A binder at this site had to satisfy two kinds of chemistry at once. Small nonpolar side chains sat along a helix among arginines, with acids and amides close by, so covering the greasy patch also meant accommodating charges of both signs. The target was an HTH lysR-type domain-containing protein from an unclassified Pseudomonas, and the binder was an antibody Fv.

Target sequence: MKTESIKAVSEEEIRLDTNIFSEIDLNLMVTFLVIYEELNVSRTADKLGVTQPAVSNALVRLRAHFNDVLFERTRGGVKPTPRAEVLCNELKPAMNSIQLVLNRDRFIAHQRSEEAT

Starting design: VH: DVQLQESGPSLVKPSQTLSLTCSVTGDPLRLGLWSWIRKFPGNRLEYMGYVLTDDEKGYNPSLKSRISITRDTSKNQYYLDLNSVTTEDTATYYCANLLRGYWGQGTLVTVSA VL: DIVLTQSPATLSVTPGNSVSLSCRASQSVSNELHWYQQKSHESPRLLIKASFFRMSGIPSRFSGSGSGTDFTLSINSVETEDFGMYFCQQDLEFPYTFGGGTKLEIK

Predicted complex (target, then binder):
């Protein structure tokens, strides 16, 4: 019963659904987390190396995807909604795992270069 | 699949309000940038604006004081109101979800005395 | 507003030949540039999303490339069904904008 609803004959039962990723740019998850960290559109733009209008529009696209305001305006920036807090808690571990993989591969490549010297 | 269909008048007099309805059917996206786009004679496309969750809306500055986009989630419908129309507002009007690439069939609205 | 300039305005081609359509943005749009086809009396059809990603059901003879300000839609071995208008569109910054279009016509 417990694995029957997944293609039990495949070792690749956790397969990426490319349709989901074609619907949203995964880099918007990075933008979301940076907005969450900075709580300010201008500082987010500076950190990402993009314009403020691009960050504001990224937030519009995030809102459309998650069907929530995510960040409300305040006097000095923005504050997260309860939905954004939950989303941050869910996305941060996933993005950290991706970051660790990418850094490990860069570290391995760096070590090979130094050994060749 | 998601289907979008525009409905409303095909002829509107100058100075009146152009009102259109977009009906969304199928597996409706709770996720989406529900948009109005128009195509003028001569093939120029203009993005008019969008509506998202509750009070989130965005309007092209070229239309800002004349345009209103609203939605009724109980009917799964979105609306365009364009006030004080002139003959320059004659165009084919589309509702669309540009994030997903879904477009209605379009409706030609002529503004004429 | 980000202005998208498409060239050429009209492109005449014999079926079977290959063509490239250009879209240039007035400022960087990163890879947030999309390609549409619109045939007479039809709604626009999304061909390529985010510069590179061909939508499901779009023939493999269509491909997109570029980032930043310069983008290209390529059609290998043009077929008669490909004739029509092609538009680029950006959604990096609001208001979203469309290019003026390239008409692809039989030579």
């Amino acid at each position: 019963m417990k694995t029957e609803s997944i293609k039990a004959v495949s070792e690749e039962e956790i397969r990426l659904d490319t349709n989901i990723f074609s619907e949203i740019d995964l880099n918007l998850m990075v933008t979301f987390l940076v907005i969450y960290e900075e709580l300010n559109v201008s500082r987010t733009a500076d950190k990402l190396g993009v314009t403020q209008p691009a960050v504001s529009n990224a937030l519009v696209r995030l809102r459309a995807h998650f069907n929530d305001v995510l960040f409300e305006r305040t006097r000095g920036g923005v504050k997260p909604t309860p939905r954004a807090e939950v989303l941050c808690n869910e996305l941060k571990p996933a993005m950290n795992s991706i970051q660790l993989v990418l850094n490990r591969d860069r570290f391995i490549a760096h070590q090979r270069s130094e050994e060749a010297t | 699949d998601v289907q979008l269909q525009e409905s409303g008048p095909s002829l509107v007099k100058p100075s009146q309000t152009l009102s259109l309805t977009c009906s969304v059917t199928g597996d409706p996206l709770r996720l989406g940038l529900w948009s109005w786009i128009r195509k003028f004679p001569g093939n120029r496309l203009e993005y008019m604006g969008y509506v998202l969750t509750d009070d989130e809306k965005g309007y092209n500055p070229s239309l800002k004081s004349r345009i209103s986009i609203t939605r009724d989630t109980s009917k799964n419908q979105y609306y365009l109101d364009l006030n004080s129309v002139t003959t320059e507002d004659t165009a084919t009007y589309y509702c669309a979800n540009l994030l997903r690439g879904y477009w209605g069939q379009g409706t030609l609205v002529t503004v004429s005395a | 507003d980000i202005v998208l300039t498409q060239s050429p305005a009209t492109l005449s081609v014999t079926p079977g030949n290959s063509v490239s359509l250009s879209c240039r943005a007035s400022q960087s749009v990163s890879n947030e540039l999309h390609w549409y086809q619109q045939k007479s009396h039809e709604s626009p059809r999304l061909l390529i999303k985010a510069s590179f990603f061909r939508m499901s059901g779009i023939p493999s003879r269509f491909s997109g490339s570029g980032s930043g300000t310069d983008f290209t839609l390529s059609i290998n071995s043009v077929e008669t069904e490909d004739f029509g208008m092609y538009f680029c569109q950006q959604d990096l910054e609001f208001p979203y904008t469309f290019g003026g279009g390239t008409k692809l016509e039989i030579k």

All structures here were computed, and so was every judgment of whether a change strengthened, weakened or preserved binding. Numbering runs sequentially along each chain, with H: marking the heavy chain, L: the light chain and no prefix the target.

At the start, the heavy chain covered the target's V60, R63, A64 and N67 and reached E23, while the light chain met T51, P53, A54, N57 and R61. Each design was built on, and compared with, the best one so far, called the reference.

## Design 1: CDR-H1 and CDR-L3

H:L31V/L:E93G/L:F94L left the Fv a weaker predicted binder. In the reference, H:L31 rested on N67, L:F94 grazed N57, and L:E93 hydrogen-bonded to T51 while lying against P53 and A54. The variant could not be placed reliably. Glycine removes a side chain and loosens the backbone, making L:E93G a plausible but unproven cause.

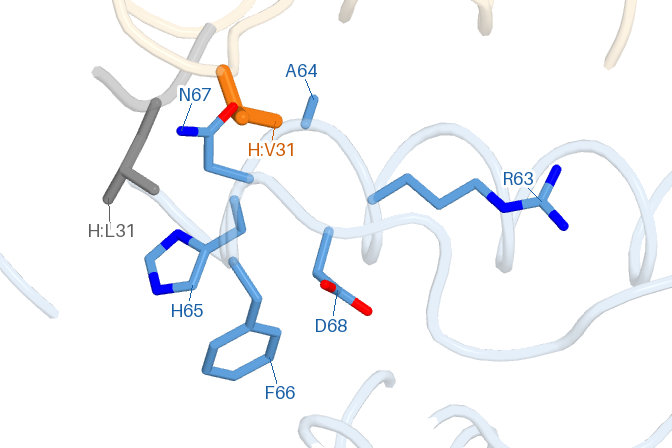
H:L31V laid onto the reference pose near target A64 and N67, with the old side chain gray, the new one orange and target residues blue. Dashes in these pictures mark polar contacts in a single prediction; only those that persist from model to model count as bonds in the text.

## Design 2: two lysines and a tyrosine

H:Y50K/L:E32Y/L:L92K seemed to diminish predicted affinity sharply, and no dependable complex emerged. H:Y50 had covered V60, L:L92 had covered A54, and L:E32 had formed a salt bridge with R61. Removing that acid while adding lysines probably suited an arginine-bearing helix poorly.

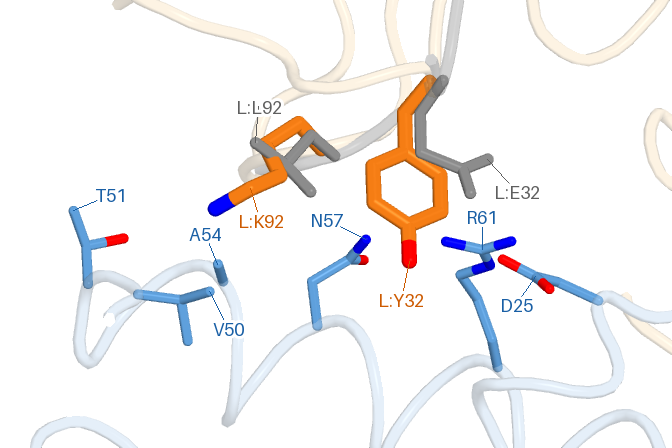
L:E32Y and L:L92K laid onto the reference pose, with target D25, A54, N57 and R61.

## Design 3: heavy positions 31 and 53

Applied to the reference, H:L31V/H:T53P was roughly binding-neutral in the prediction and was not kept. H:V31 packed against H65 instead of N67, while H:P53 took up N67 where threonine had only brushed V69. H:L99 also reached H65, and L:M55 reached S22. This edge apparently tolerated some reshuffling, hinting that design 1 suffered from its light-chain changes.

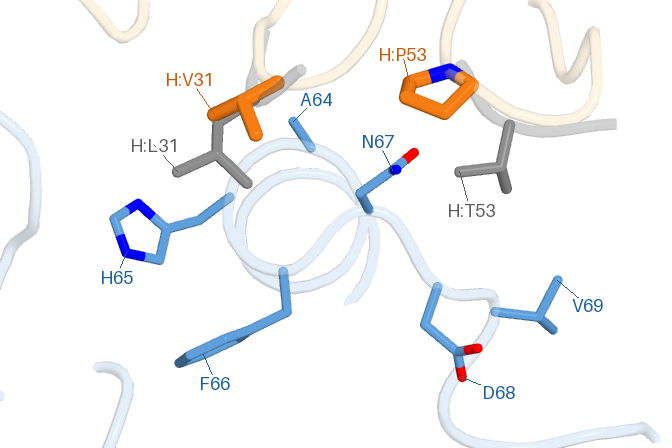
H:L31V and H:T53P beside target H65, N67 and V69.

## Design 4: neighbors in CDR-H1

H:G32V/H:L33M gave a much worse predicted binder, with no trustworthy pose. H:G32 had lightly touched A64, and H:L33 had skimmed V60 and A64. Such faint contacts do not explain the loss, though a branched residue replacing glycine may have crowded the helix or strained the loop.

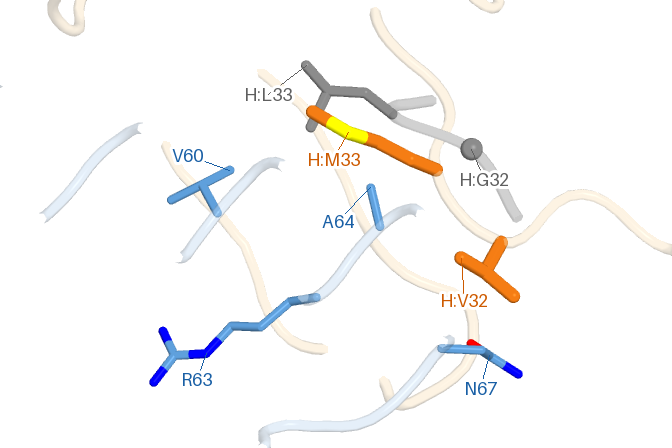
H:L33M and H:G32V laid onto the reference pose, near target V60 and A64.

## Design 5: a pair of threonines

The H:G32T/H:L52T variant was predicted to lose much of its affinity, and its placement was uncertain. H:G32 had sat lightly against A64, whereas H:L52 had spanned V60, R63 and A64. Threonine is shorter and more polar than leucine, so it probably covered that nonpolar patch less well.

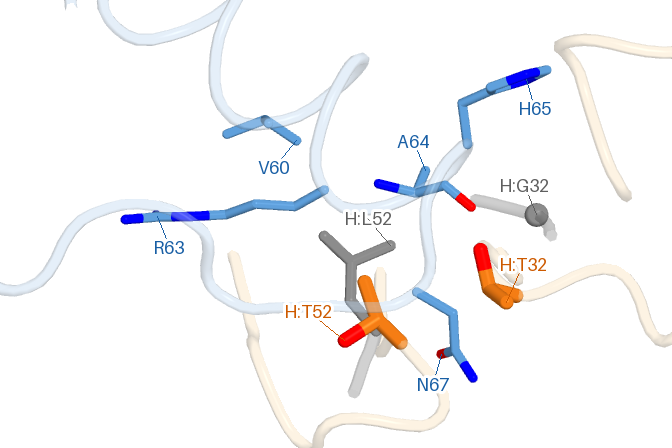
H:G32T and H:L52T laid onto the reference pose, facing target V60, R63 and A64.

## Design 6: around V60

With H:L33M/H:Y50F introduced, predicted affinity fell. H:Y50 had packed against V60, with H:L33 at the fringe of V60 and A64, and the variant had no reliable pose. Phenylalanine keeps the ring, and no hydrogen bond to the target had involved the lost hydroxyl, so the contacts offered no clear explanation.

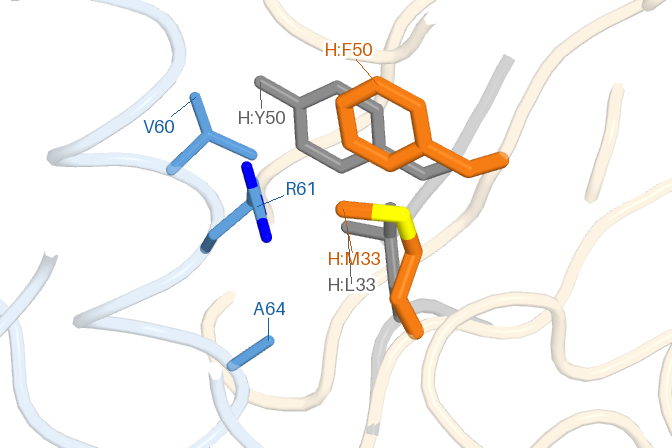
H:L33M and H:Y50F with target V60, R61 and A64.

## Design 7: light positions 32 and 92

L:E32D/L:L92N made the Fv a stronger predicted binder and became the reference. L:D32 kept the salt bridge to R61 and, like the glutamate, stayed near the like charge of D25. L:N92 gave up leucine's packing on A54 but retained the backbone hydrogen bond to N57. Compact polar residues may have fitted this polar region better, although neither change was tested alone.

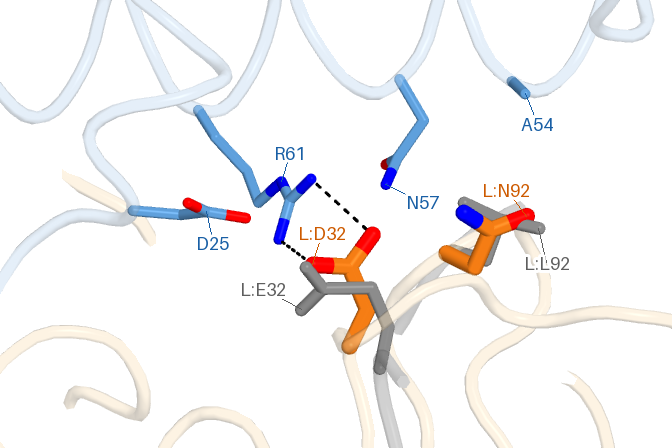
L:E32D and L:L92N among target D25, A54, N57 and R61.

## Design 8: CDR-H1 and CDR-H3

H:L31I/H:L99M appeared to enhance predicted affinity, and both changes were carried forward. In the current reference, H:L31 packed on N67 and D68 and made a backbone hydrogen bond to N67, which isoleucine only grazed. H:M99, however, extended leucine's contact with A64 to R61, and L:D91 gained a backbone hydrogen bond to R61. A flexible methionine can lie along an arginine's nonpolar stem, which may have outweighed the loss at the edge.

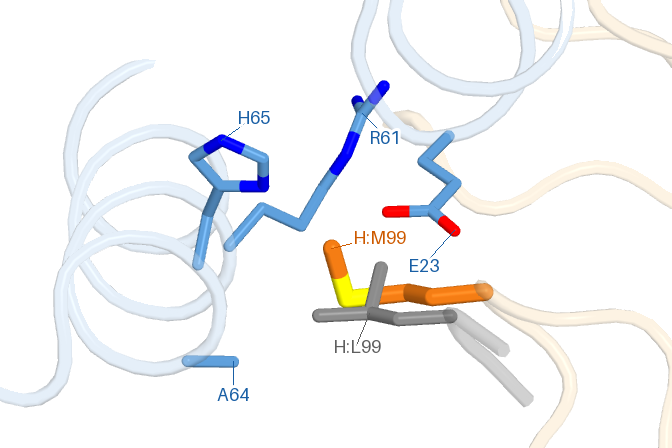
H:L99M near target E23, R61, A64 and H65.

## Design 9: three aliphatic substitutions

Applied to the reference, H:L33I/H:L52A/L:Y96L strongly disfavored predicted binding and left no convincing pose. H:L33 had packed on A64, H:L52 on R63 and A64, and L:Y96 had both packed against and hydrogen-bonded to N57. Alanine lacks leucine's reach and leucine lacks tyrosine's hydroxyl, so both chains probably lost support together.

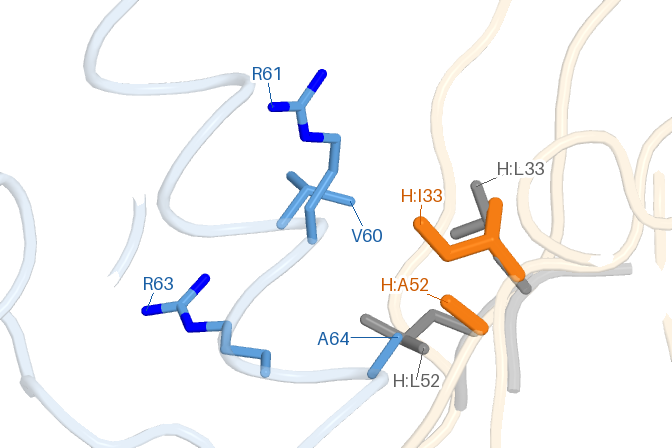
H:L33I and H:L52A opposite target V60, R63 and A64.

## Design 10: an isomer and a serine

H:L52I/L:D32S produced a worse predicted binder. H:I52 kept A64 but exchanged R63 for V60, and H:M99 lost its packing on A64. L:S32 merely brushed R61, where aspartate had made a salt bridge. Escaping the repulsion from D25 apparently did not repay the lost charge pair and altered packing.

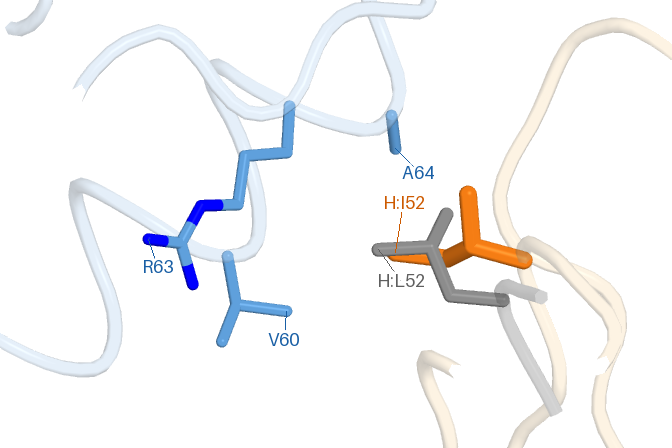
H:L52I against target V60, R63 and A64.

## Design 11: three loops

The H:T53V/H:R100K/L:F94Q variant was expected to gain affinity, and it became the reference. H:T53 had lacked a consistent contact, whereas valine packed on N67 and D68, and H:L52 regained V60. H:K100 grazed E23, where arginine by then had no stable contact, and L:Q94 brushed N57 as phenylalanine had. Swapping threonine's hydroxyl for a methyl offered the clearest structural explanation, but it was not isolated.

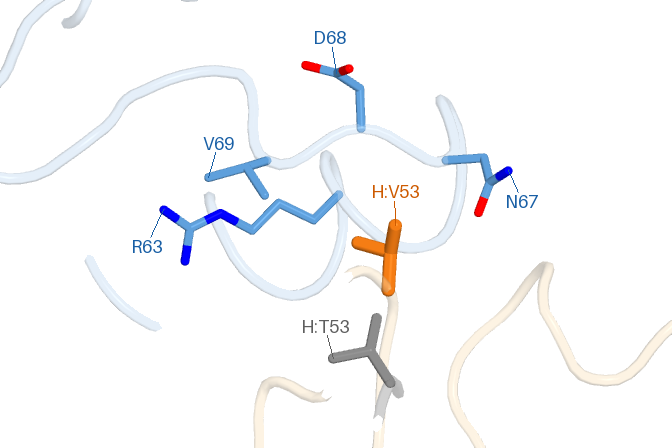
H:T53V beside target R63, N67, D68 and V69.

## Design 12: heavy 31 and 56, light 53

With H:I31F/H:E56R/L:F53L introduced, computed affinity fell steeply and the complex could not be modelled with confidence. H:I31 had rested on N67, L:F53 on S22, and H:E56 had packed against R63 and formed a salt bridge with it. Reversing that charge would set arginine against arginine, a likely contributor.

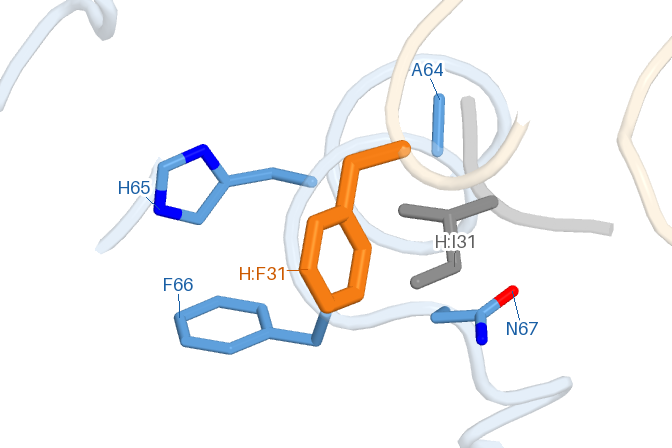
H:I31F near target A64, H65, F66 and N67.

## Design 13: within CDR-L3

L:N92Q/L:Q94R left the Fv a weaker predicted binder. L:Q92 kept the backbone bond to N57 and added packing on A54. L:R94 went from glutamine's light touch to packing on N57 and hydrogen bonding with S56, while H:L33 settled on A64. But L:D91 lost its backbone bond to R61, suggesting that the longer side chains bought their contacts by disturbing the loop.

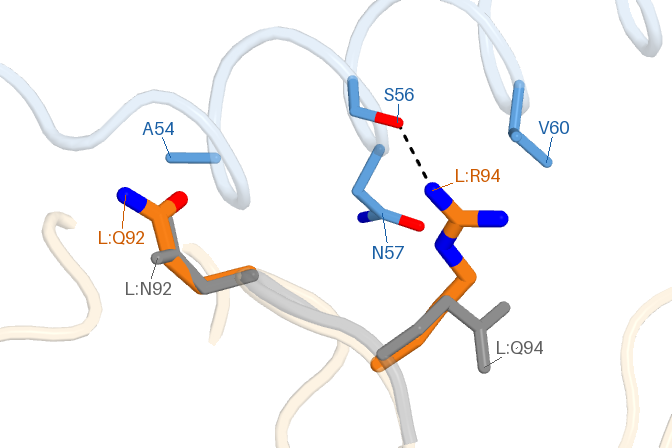
L:N92Q and L:Q94R with target A54, S56 and N57.

## Design 14: heavy 33 and 53, light 53

H:L33F/H:V53R/L:F53P seemed to reduce predicted affinity greatly. H:F33 packed on V60 and A64, which leucine had only skimmed, but H:R53 just brushed R63, N67 and D68 in place of valine's packing, and L:P53 let go of S22. New contacts formed with T18, E23 and D25, while H:I31, H:L52 and H:D54 lost N67, V60 and V69, respectively. The added bulk may have shifted the heavy chain off its seat.

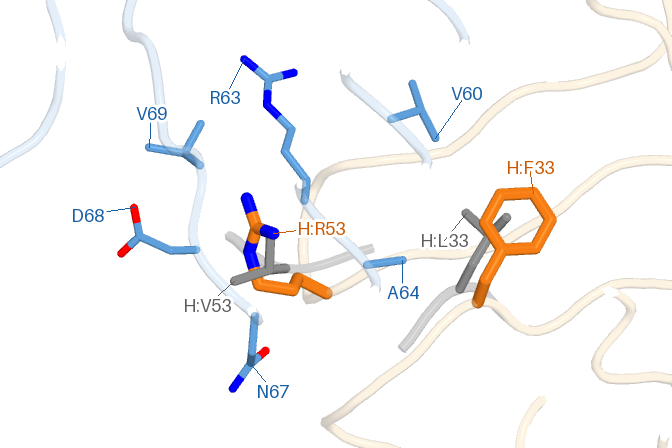
H:V53R and H:L33F with target V60, R63, A64, N67 and D68.

## Design 15: two alcohols and a phenol

Applied to the reference, H:G32T/H:E56Y/L:N92S disfavored predicted binding. H:T32 lightly touched N67 as well as A64, and L:S92 preserved the backbone bond to N57. H:Y56 packed on R63 and V69 but could not keep glutamate's salt bridge. As in design 12, losing that charge pair was a reasonable suspect.

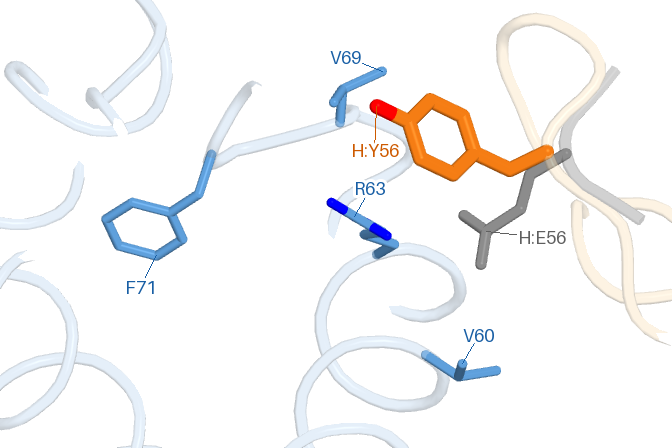
H:E56Y near target R63, V69 and F71.

## Design 16: CDR-H2 and CDR-L3

H:V53Y/L:D91E/L:Q94G yielded a far worse predicted binder. L:E91 kept aspartate's backbone bonds to N57 and R61 and its salt bridge to R61, adding some packing, while L:G94 still grazed N57. H:Y53 held N67 but lost D68. Despite gains at S22 and H65, H:I31, H:L52 and H:D54 shed the same contacts as in design 14, pointing toward bulk at heavy position 53 as a shared problem.

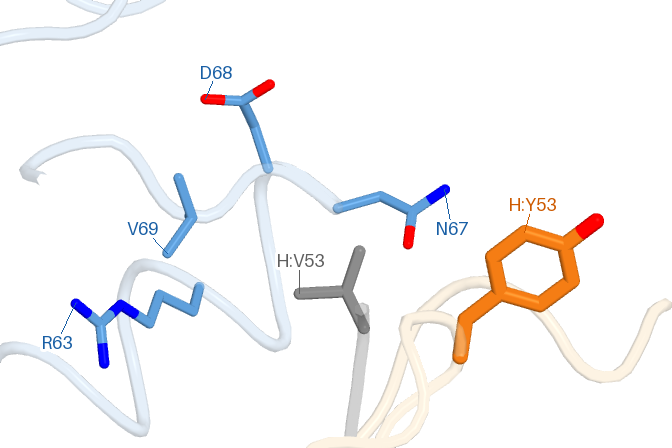
H:V53Y beside target N67, D68 and V69.

## Design 17: two arginines and a tyrosine

The H:K100R/L:F53Y/L:N92R variant was predicted to lose affinity. H:R100 turned lysine's faint contact with E23 into a salt bridge, L:R92 added A54 while keeping the backbone bond to N57, and H:G32 gained a backbone bond with A64. However, L:Y53 left S22, H:I31 left N67 and H:M99 left R61. The new interactions apparently could not offset that lost packing.

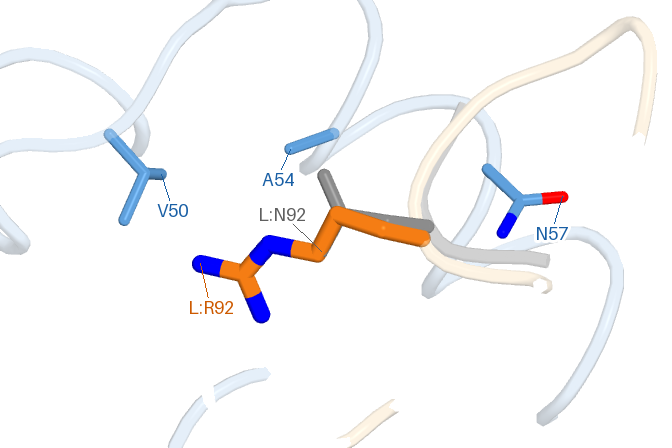
L:N92R with target V50, A54 and N57.

## Design 18: heavy 31, light 92 and 93

With H:I31H/L:N92L/L:E93Y introduced, modelled affinity fell. H:H31 still packed on N67, L:L92 kept the backbone bond to N57, and L:Y93 reproduced glutamate's hydrogen bond to T51 and its packing on P53 and A54. These unchanged contacts did not account for the decline.

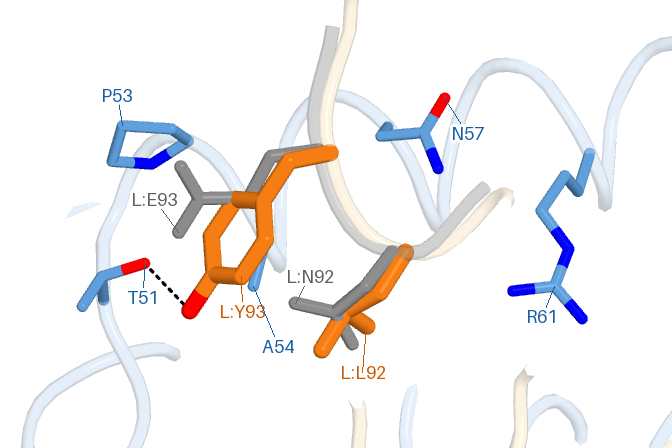
L:E93Y and L:N92L facing target T51, P53, A54 and N57.

## What this target wants

Design 11 was the overall best, with a confidently modelled interface and far better predicted binding than the start. It carried H:L31I/H:T53V/H:L99M/H:R100K/L:E32D/L:L92N/L:F94Q.

Final design: VH: DVQLQESGPSLVKPSQTLSLTCSVTGDPLRIGLWSWIRKFPGNRLEYMGYVLVDDEKGYNPSLKSRISITRDTSKNQYYLDLNSVTTEDTATYYCANLMKGYWGQGTLVTVSA VL: DIVLTQSPATLSVTPGNSVSLSCRASQSVSNDLHWYQQKSHESPRLLIKASFFRMSGIPSRFSGSGSGTDFTLSINSVETEDFGMYFCQQDNEQPYTFGGGTKLEIK

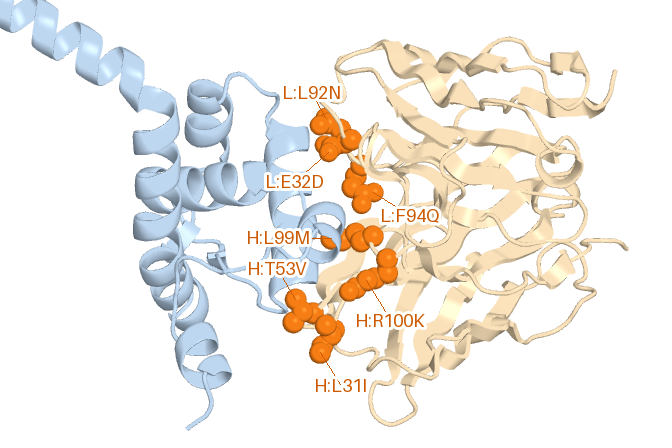
The whole final complex, with the target pale blue, the binder pale orange and side chains that differ from the start as orange spheres.

Because changes came in groups, the preferences at single positions are inferences. The predictions favored acids facing the target's arginines: H:E56 for R63, and L:D32 and L:D91 for R61. Between these, they favored close nonpolar packing, with H:Y50 on V60, H:L52 across V60, R63 and A64, and H:M99 along R61 and A64. At the N67 edge, modest branched residues such as H:I31 and H:V53 fared well.

On the light-chain side, the favored arrangement surrounded N57 with the hydrogen-bonding ring of L:Y96 and the backbones of L:D91 and L:N92. Asparagine did best at position 92, though the contacts did not show why. L:E93 held T51, P53 and A54, and L:F53 covered S22.

The predictions argued against removing the acids, shortening H:L52, putting bulk at heavy position 53, or disturbing H:G32 and H:L33. Extra contacts elsewhere did not rescue designs that gave up the established charge pairs and packing.